Designing a minibinder for a Nocardioides MarR regulator

The target is a MarR family winged helix-turn-helix transcriptional regulator from Nocardioides. Its binding site spans several helices and nearby loops, mixing nonpolar patches with positively charged arginines.

Target sequence: MDDATPLESATEDLVVQAARLVRAVRRLEGDLPAAGLRTLSVLDEHGAVTVTRLAELDRTSQPAASALVKGLVERGWVATRPDPADGRGRLVETTEVGRTLLRDVRRRNARVLADRLSPGDAPRVEDAVRLLREVLSHDLGHDLSHELGHELGHDLARPEEGPA

Starting design, a 91-residue minibinder: SRLDLDFDFDRPDVDADSISFDQIDAVEDAVDDYEDYYLLNDGGEGPPLTDEERAALIAFALQYAAANDGQVTEEDLEALSDQLLEYLRRR

A model of the two together, with the target as the first chain:
């Protein structure tokens, strides 16, 4: 009986170690609100979005997303503005203060992790980053969620419908 | 174990104006731990949470925490998740 291939075993451990890394990093952040930093990261990646879209990107409820935005605005890390394409809503975006905070936290976390390594390890870290980007190709979490929440089957085909 | 909940699983009762960062952090950290535990044990009997299911779990965990001094234990979250998923996946 063969329960898992070597690749499957290695990717299982990858998931375990990635989760442990994220938790360790959150512990380093101390008094900073983890949900707030995640939200800043999402906004840094996606730009200005509606609260509804933010809830989707954060994989959280609309009440939680609204509360996060309110708290981030009060701290000056996020601002809202009217959505010029839609009179119904407002866009949420990072402020310069919020972007600086996110950058500073990322630099600090990177320094702490790098201190556990040697300078010669940089190529190995770069390889790990490339692997993670490849595995986490766009919408992996969305694809799984759609398969579980909808009647549609799994679709890993190239996202492009063909040439323009 | 199961919780004795009086929740309408079609309609979370959560007031966004009453939610703090600390409550959101605690609940979302607990849900992330629950998802990590599920993955780490490799013994999950069903698919992982969909985005809709995760959002619902967060909302109901916040509702539960409001009634329990802002707290959701790992054991309570597991029971809440089981009951919520039983409801959502049957309807």
């Amino acid at each position: 009986m063969d329960d898992a291939t070597p690749l499957e075993s290695a990717t299982e451990d990858l998931v375990v170690q990635a989760a442990r890394l994220v938790r360790a990093v959150r512990r380093l952040e101390g008094d900073l609100p983890a949900a707030g930093l995640r939200t800043l990261s999402v906004l840094d990646e996606h730009g200005a979005v509606t609260v509804t879209r933010l809830a989707e990107l954060d994989r959280t409820s609309q009440p939680a997303a609204s509360a996060l935005v309110k708290g981030l605005v009060e701290r000056g890390w996020v601002a809202t503005r009217p959505d010029p394409a839609d009179g119904r809503g407002r866009l949420v975006e990072t402020t310069e203060v919020g972007r600086t905070l996110l950058r500073d936290v990322r630099r600090r976390n990177a320094r702490v992790l790098a201190d556990r390594l040697s300078p010669g390890d940089a190529p190995r870290v770069e390889d790990a980053v490339r692997l993670l980007r490849e595995v986490l190709s766009h919408d992996l979490g969305h694809d799984l969620s759609h398969e579980l929440g909808h009647e549609l089957g799994h679709d890993l085909a190239r996202p492009e419908e063909g040439p323009a | 174990s199961r919780l004795d909940l009086d929740f309408d699983f079609d309609r979370p009762d959560v007031d966004a104006d009453s939610i703090s960062f600390d409550q959101i952090d605690a609940v979302e950290d607990a849900v992330d731990d629950y998802e990590d535990y599920y993955l780490l044990n490799d013994g999950g009997e069903g698919p992982p949470l969909t985005d809709e299911e995760r959002a619902a779990l967060i909302a109901f965990a916040l509702q539960y925490a409001a009634a329990n001094d802002g707290q959701v234990t790992e054991e309570d979250l597991e029971a809440l998740s089981d009951q919520l998923l039983e409801y959502l996946r049957r309807r």

The binder meets this surface with two helices and their neighboring loops. Each mutant is built on, and compared with, the working design, meaning the best one so far. Every structure and effect on binding here comes from calculation, not experiment.

1. What does E28Q+D36Y do to the starting design? Prediction: the calculation favors it. In the binder's first helix, Asp36 only grazes the target, whereas Tyr36 lies against target Val22, Arg23 and Arg26. Gln28 gives up glutamate's salt bridge to target Arg38 but keeps a hydrogen bond to Thr60. The binder also shifts, its Asp22 pairing with target Arg75. The ring's broader packing may help, though the two mutations cannot be separated. Both enter the working design.

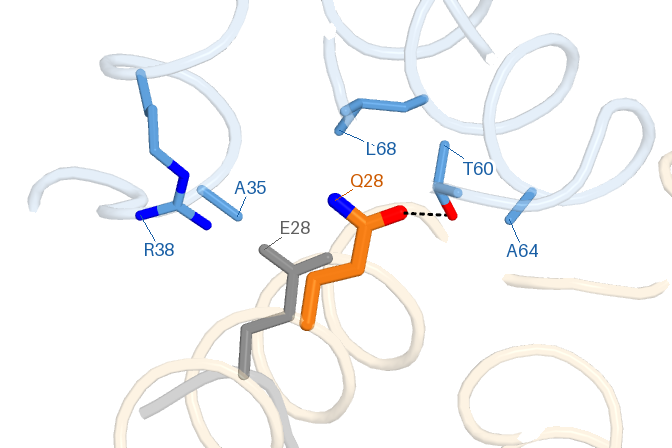
E28Q near target Ala35, Arg38 and Thr60, with the old side chain gray, the new one orange and target residues blue. The close-ups each come from a single predicted structure, whose polar contacts are dashed; only those that persist from model to model count as bonds in the text.

2. How does I19K+D29L+D42E+E45V fare? Prediction: binding is expected to diminish sharply, and the working design stays. The mutant cannot be placed reliably on the target, so its contacts are unknown. Previously, binder Ile19 rested on target Ala67 and binder Asp29 formed a salt bridge with target Arg26. Putting a charge at a nonpolar contact while removing one beside an arginine could be costly.

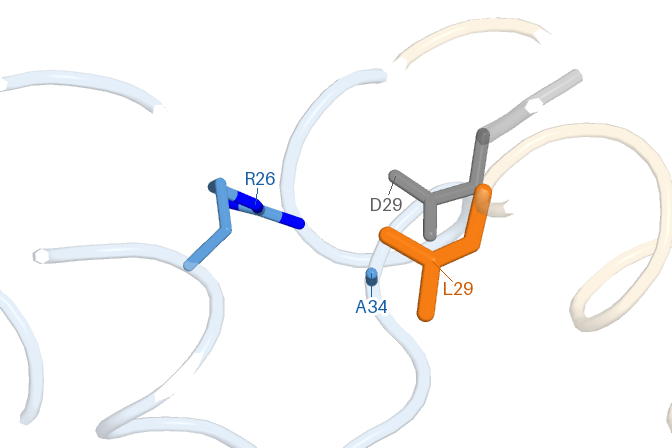
D29L with target Arg26 and Ala34.

3. What about A16G+I19Y+F21Y+A55R? Prediction: computed affinity decreases, so the mutant is dropped. The binder shifts, and its loop residues 16 and 19 largely lose their packing against target Pro63 and Ala67. Binder Tyr21 keeps phenylalanine's neighbors, while Arg55, in the second helix, reaches target Ser61 as well as Thr60. Looser loop packing is one plausible cause.

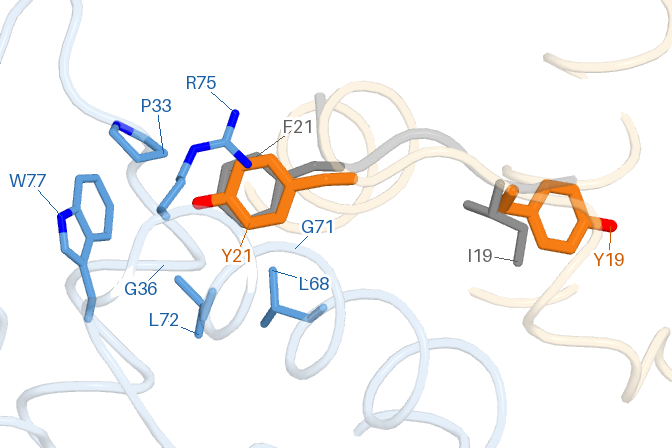
F21Y and I19Y with target Pro33, Leu68, Gly71, Leu72 and Arg75.

4. Does D22Q+E45M+D51H+A55S change anything? Prediction: modelled affinity is about the same, and the working design stands. The pose shifts, and binder Gln22 and His51 lose the aspartates' salt bridges to target Arg75 and Arg59. His51 still lies against Arg59 and adds target Glu56, binder Ser55 stays on target Thr60, and Met45 finds no lasting partner. Either those bridges contribute little or new contacts offset them.

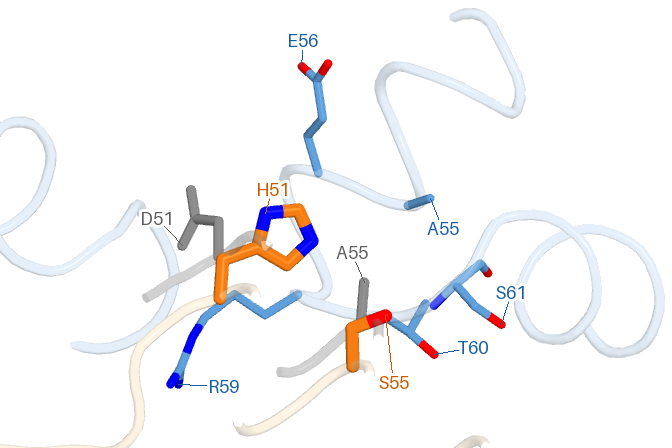
D51H and A55S with target Glu56, Arg59 and Thr60.

5. What follows from I24A+D51N? Prediction: the pair is expected to stabilize the complex. Binder Ala24 keeps isoleucine's contact with target Leu68 but loses Ala64, and binder Asn51 replaces a salt bridge to target Arg59 with a hydrogen bond. Meanwhile, binder Ile19, Phe21 and Gln28 gain packing against target Pro63, Gly36 and Thr60, respectively. The smaller alanine may let its neighbors settle in, although neither mutation is tested alone. Both are carried forward.

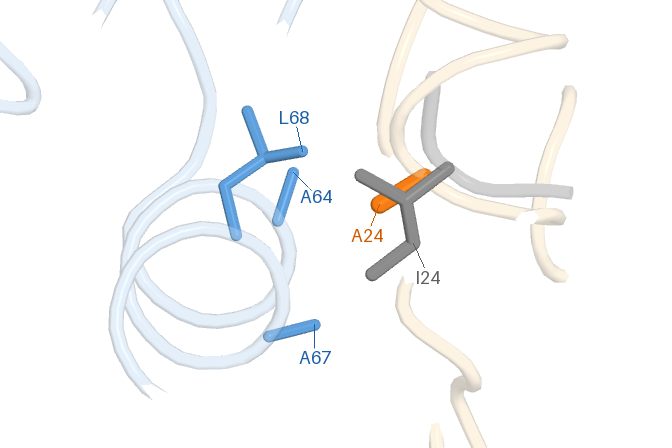
I24A with target Ala64, Ala67 and Leu68.

6. Where does I19V+D32S+L40I+E45I lead? Prediction: computed affinity increases, and all four mutations join the working design. Binder Ile40 trades target Val16 for Ala19 and Arg23 while keeping Arg20. Binder Val19 holds target Ala67 but not Pro63, Ser32 gives up a salt bridge to target Arg38, and Ile45 makes no consistent contact. Binder Gln28 gains a hydrogen bond to target Asp58 and packing against Ala35. The first helix may fit better overall, but no single mutation can take the credit.

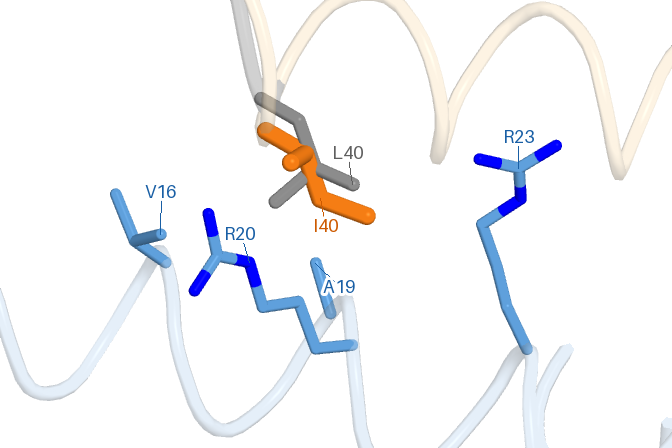
L40I with target Val16, Ala19, Arg20 and Arg23.

7. How does D29S+E35M+N51H+A55R compare? Prediction: the calculation strongly disfavors it, and it is set aside. Binder positions 29 and 35 lose their salt bridges to target Arg26 and Arg59, and the unmutated Asp33 loses its bridge to target Arg23. Binder His51 touches Arg59 without asparagine's hydrogen bond, and Arg55 sits on target Thr60. Removing acids while adding an arginine probably suits this positive surface poorly.

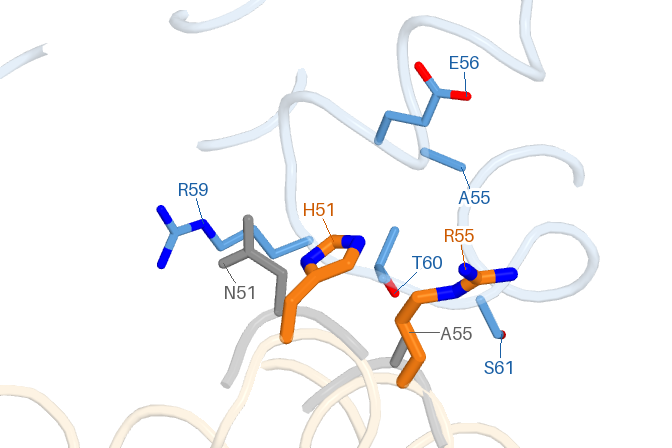
N51H and A55R with target Glu56, Arg59 and Thr60.

8. What happens with Y36E+N51D? Prediction: computed binding hardly changes, so neither mutation is kept. Binder Glu36 loses the ring's contacts with target Ala19 and Val22, stays against Arg23 and forms a salt bridge with Arg26. Binder Asp51 restores the bridge to target Arg59. Charge pairing may make up for the lost packing.

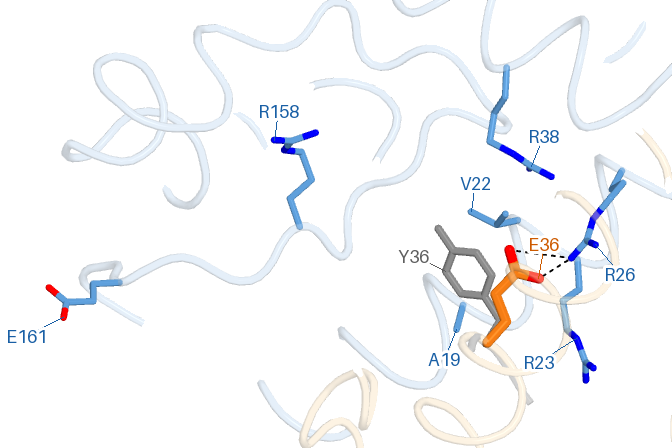
Y36E with target Ala19, Val22, Arg23 and Arg26.

9. What is the effect of Q28F+S32D+Y36F+N51S? Prediction: modelled affinity decreases steeply, leaving the working design in place. Binder Phe28 reaches target Ala64 and Leu68 but loses glutamine's hydrogen bonds to Asp58 and Thr60. Binder Phe36 and Ser51 keep their predecessors' contacts, and Asp32 pairs with target Arg38. Despite further new salt bridges, binder Ala16, Val19 and Ala24 all lose packing, perhaps because the ring at 28 pushes that region away.

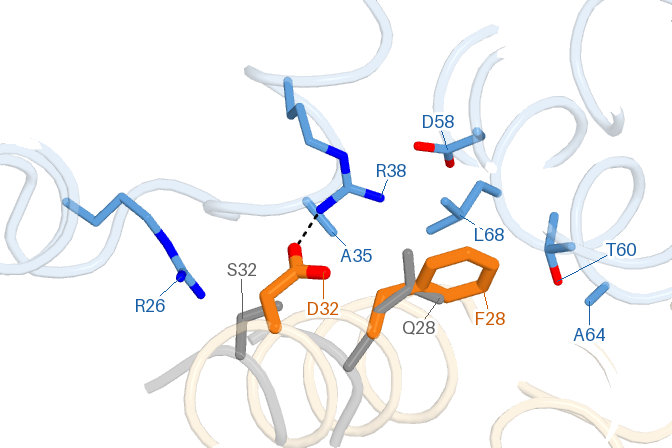
Q28F and S32D with target Arg38, Asp58, Thr60, Ala64 and Leu68.

10. And S32K+A55H? Prediction: this mutant is expected to destabilize the complex greatly and is not kept. Where binder Ser32 made little contact, lysine lays a positive charge against target Arg38. Binder His55 remains on target Thr60, but binder Gln28 loses its hydrogen bond to target Asp58, and Glu35 its bridge to target Arg59. Charge repulsion, extra bulk at 55 or both could be responsible.

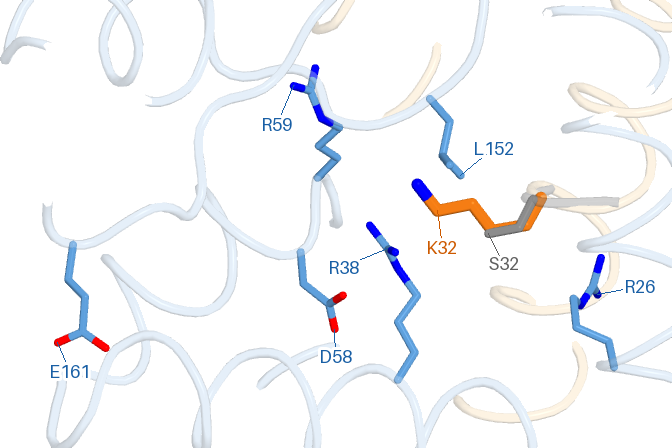
S32K with target Arg26, Arg38, Asp58 and Arg59.

11. What does D33Q+I40V bring? Prediction: computed affinity holds roughly level, and the working design stays. Binder Gln33 loses the salt bridge to target Arg23. The shorter Val40 also lets go of that arginine while keeping target Ala19 and Arg20, and binder Tyr36 slips off Ala19. This end of the helix seems to tolerate modest trimming.

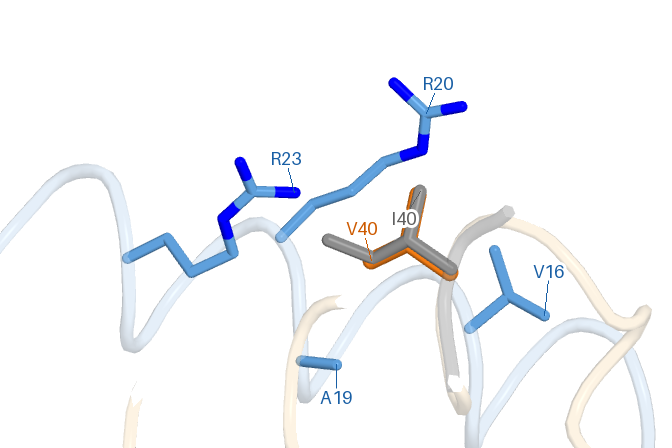
I40V with target Ala19, Arg20 and Arg23.

12. How does the interface respond to D29S+Y36F? Prediction: the calculation has no real preference, so the mutant is not adopted. Binder Ser29 loses the salt bridge to target Arg26, keeps its backbone hydrogen bond there and adds a bond to the backbone of target Ala35. Binder Phe36 covers the same residues as tyrosine, suggesting the hydroxyl is dispensable. D29S alone now looks an unlikely explanation for mutant 7.

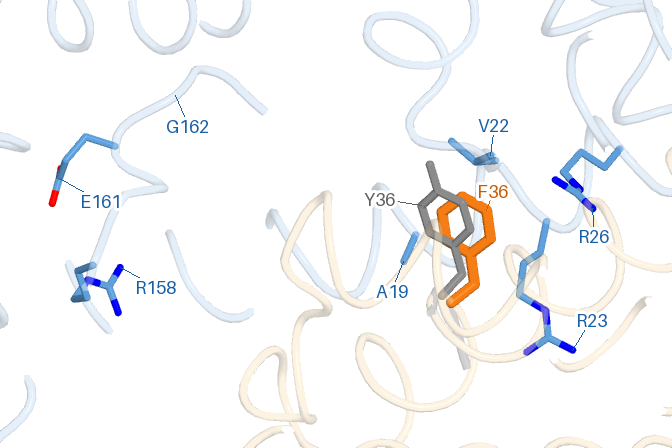
Y36F with target Ala19, Val22 and Arg23.

13. What comes of F21S+L62V? Prediction: binding is expected to diminish greatly, and both mutations are discarded. Binder Phe21 nestles among target Pro33, Leu68, Gly71, Leu72 and Arg75, a patch that serine only skims. In the binder's second helix, Val62 no longer reaches target Ala64 as leucine did. Lost nonpolar packing is the likely cause, with the broader loss at position 21.

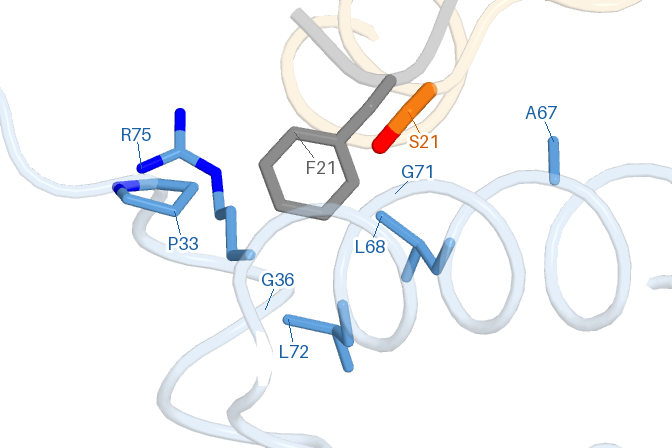
F21S with target Pro33, Leu68, Gly71, Leu72 and Arg75.

14. How does R54L+L62E turn out? Prediction: it is heavily disfavored by the calculation and goes no further. No dependable binding arrangement emerges. In the working design, binder Arg54 hydrogen bonds to the backbone of target Asp58 and Arg59, despite the nearby like charge. A leucine side chain cannot do that, and binder Glu62 would bring a charge to nonpolar target Ala64. Either change might explain the result.

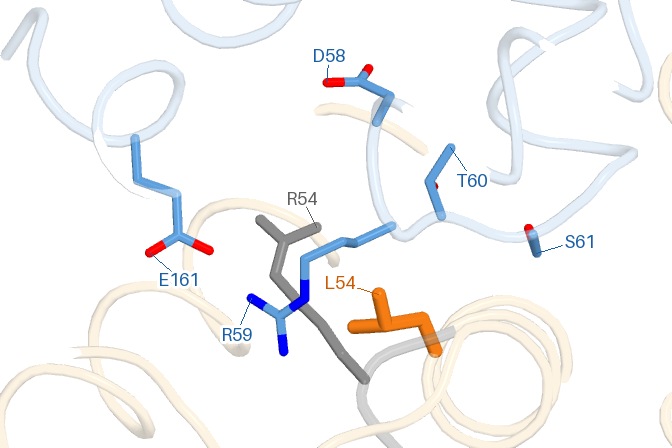
R54L laid onto the working design's pose, with target Asp58, Arg59 and Thr60.

15. What does V19I+D29N do? Prediction: modelled affinity decreases, so the working design remains. Binder Ile19 adds contact with target Pro63, while Asn29 loses the salt bridge to target Arg26. Serine lost that bridge without evident cost, so the cause may lie elsewhere: binder Ala24 comes off target Ala64, and binder Gln28 loses target Ala35 and Asp58.

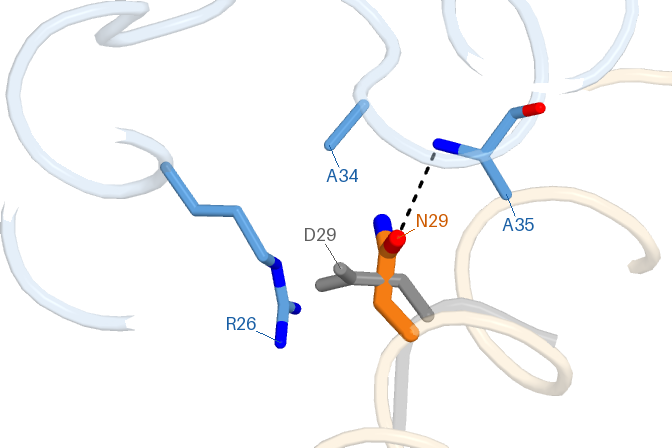
D29N with target Arg26, Ala34 and Ala35.

16. What about F21W+Q28M+T50Q+N51R? Prediction: the set is expected to destabilize the complex and is not kept. Binder Trp21 retains phenylalanine's contacts and adds target Gly36, while Gln50 stays peripheral. Binder Met28 loses the hydrogen bonds to target Asp58 and Thr60, and Arg51 loses the one to target Arg59. These polar losses may outweigh any new packing.

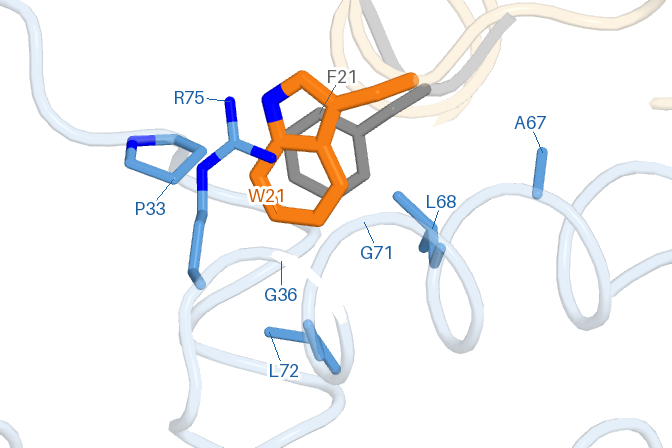
F21W with target Pro33, Gly36, Leu68, Leu72 and Arg75.

The best design overall is mutant 6, which carries I19V+I24A+E28Q+D32S+D36Y+L40I+E45I+D51N and is predicted to bind far better than the starting design.

Final sequence: SRLDLDFDFDRPDVDADSVSFDQADAVQDAVSDYEYYYLINDGGIGPPLTNEERAALIAFALQYAAANDGQVTEEDLEALSDQLLEYLRRR

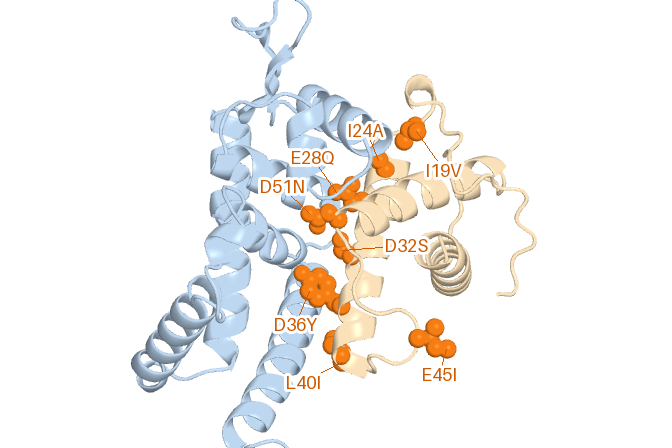
The final complex, with the target pale blue, the binder pale orange and side chains that differ from the start as orange spheres.

What does this target want from a binder? Because the mutations came in groups, lessons about single positions are inferences. The predictions favor nonpolar contact along the target stretch from Pro63 to Arg75, supplied by binder Phe21 and Leu62 with compact Ala16, Val19 and Ala24. At target Asp58, Arg59 and Thr60, they favor polar partners: binder Gln28 and Arg54 for hydrogen bonds, Glu35 for a salt bridge, and asparagine or aspartate at 51. Binder Asp25 bonds to the target backbone from Ala34 to Gly36, though it is never varied.

The predictions allow more freedom around target Ala19 to Arg26, where binder position 36 accepts tyrosine, phenylalanine or glutamate and position 40 accepts isoleucine or valine. They favor small residues at binder positions 32 and 55, and extra salt bridges bring no automatic gain. The binder changes they suggest avoiding are a large nonpolar residue at 28, positive charge beside target Arg38, removing the acids at 29 and 35 together, and giving up the packing at 21 and 62.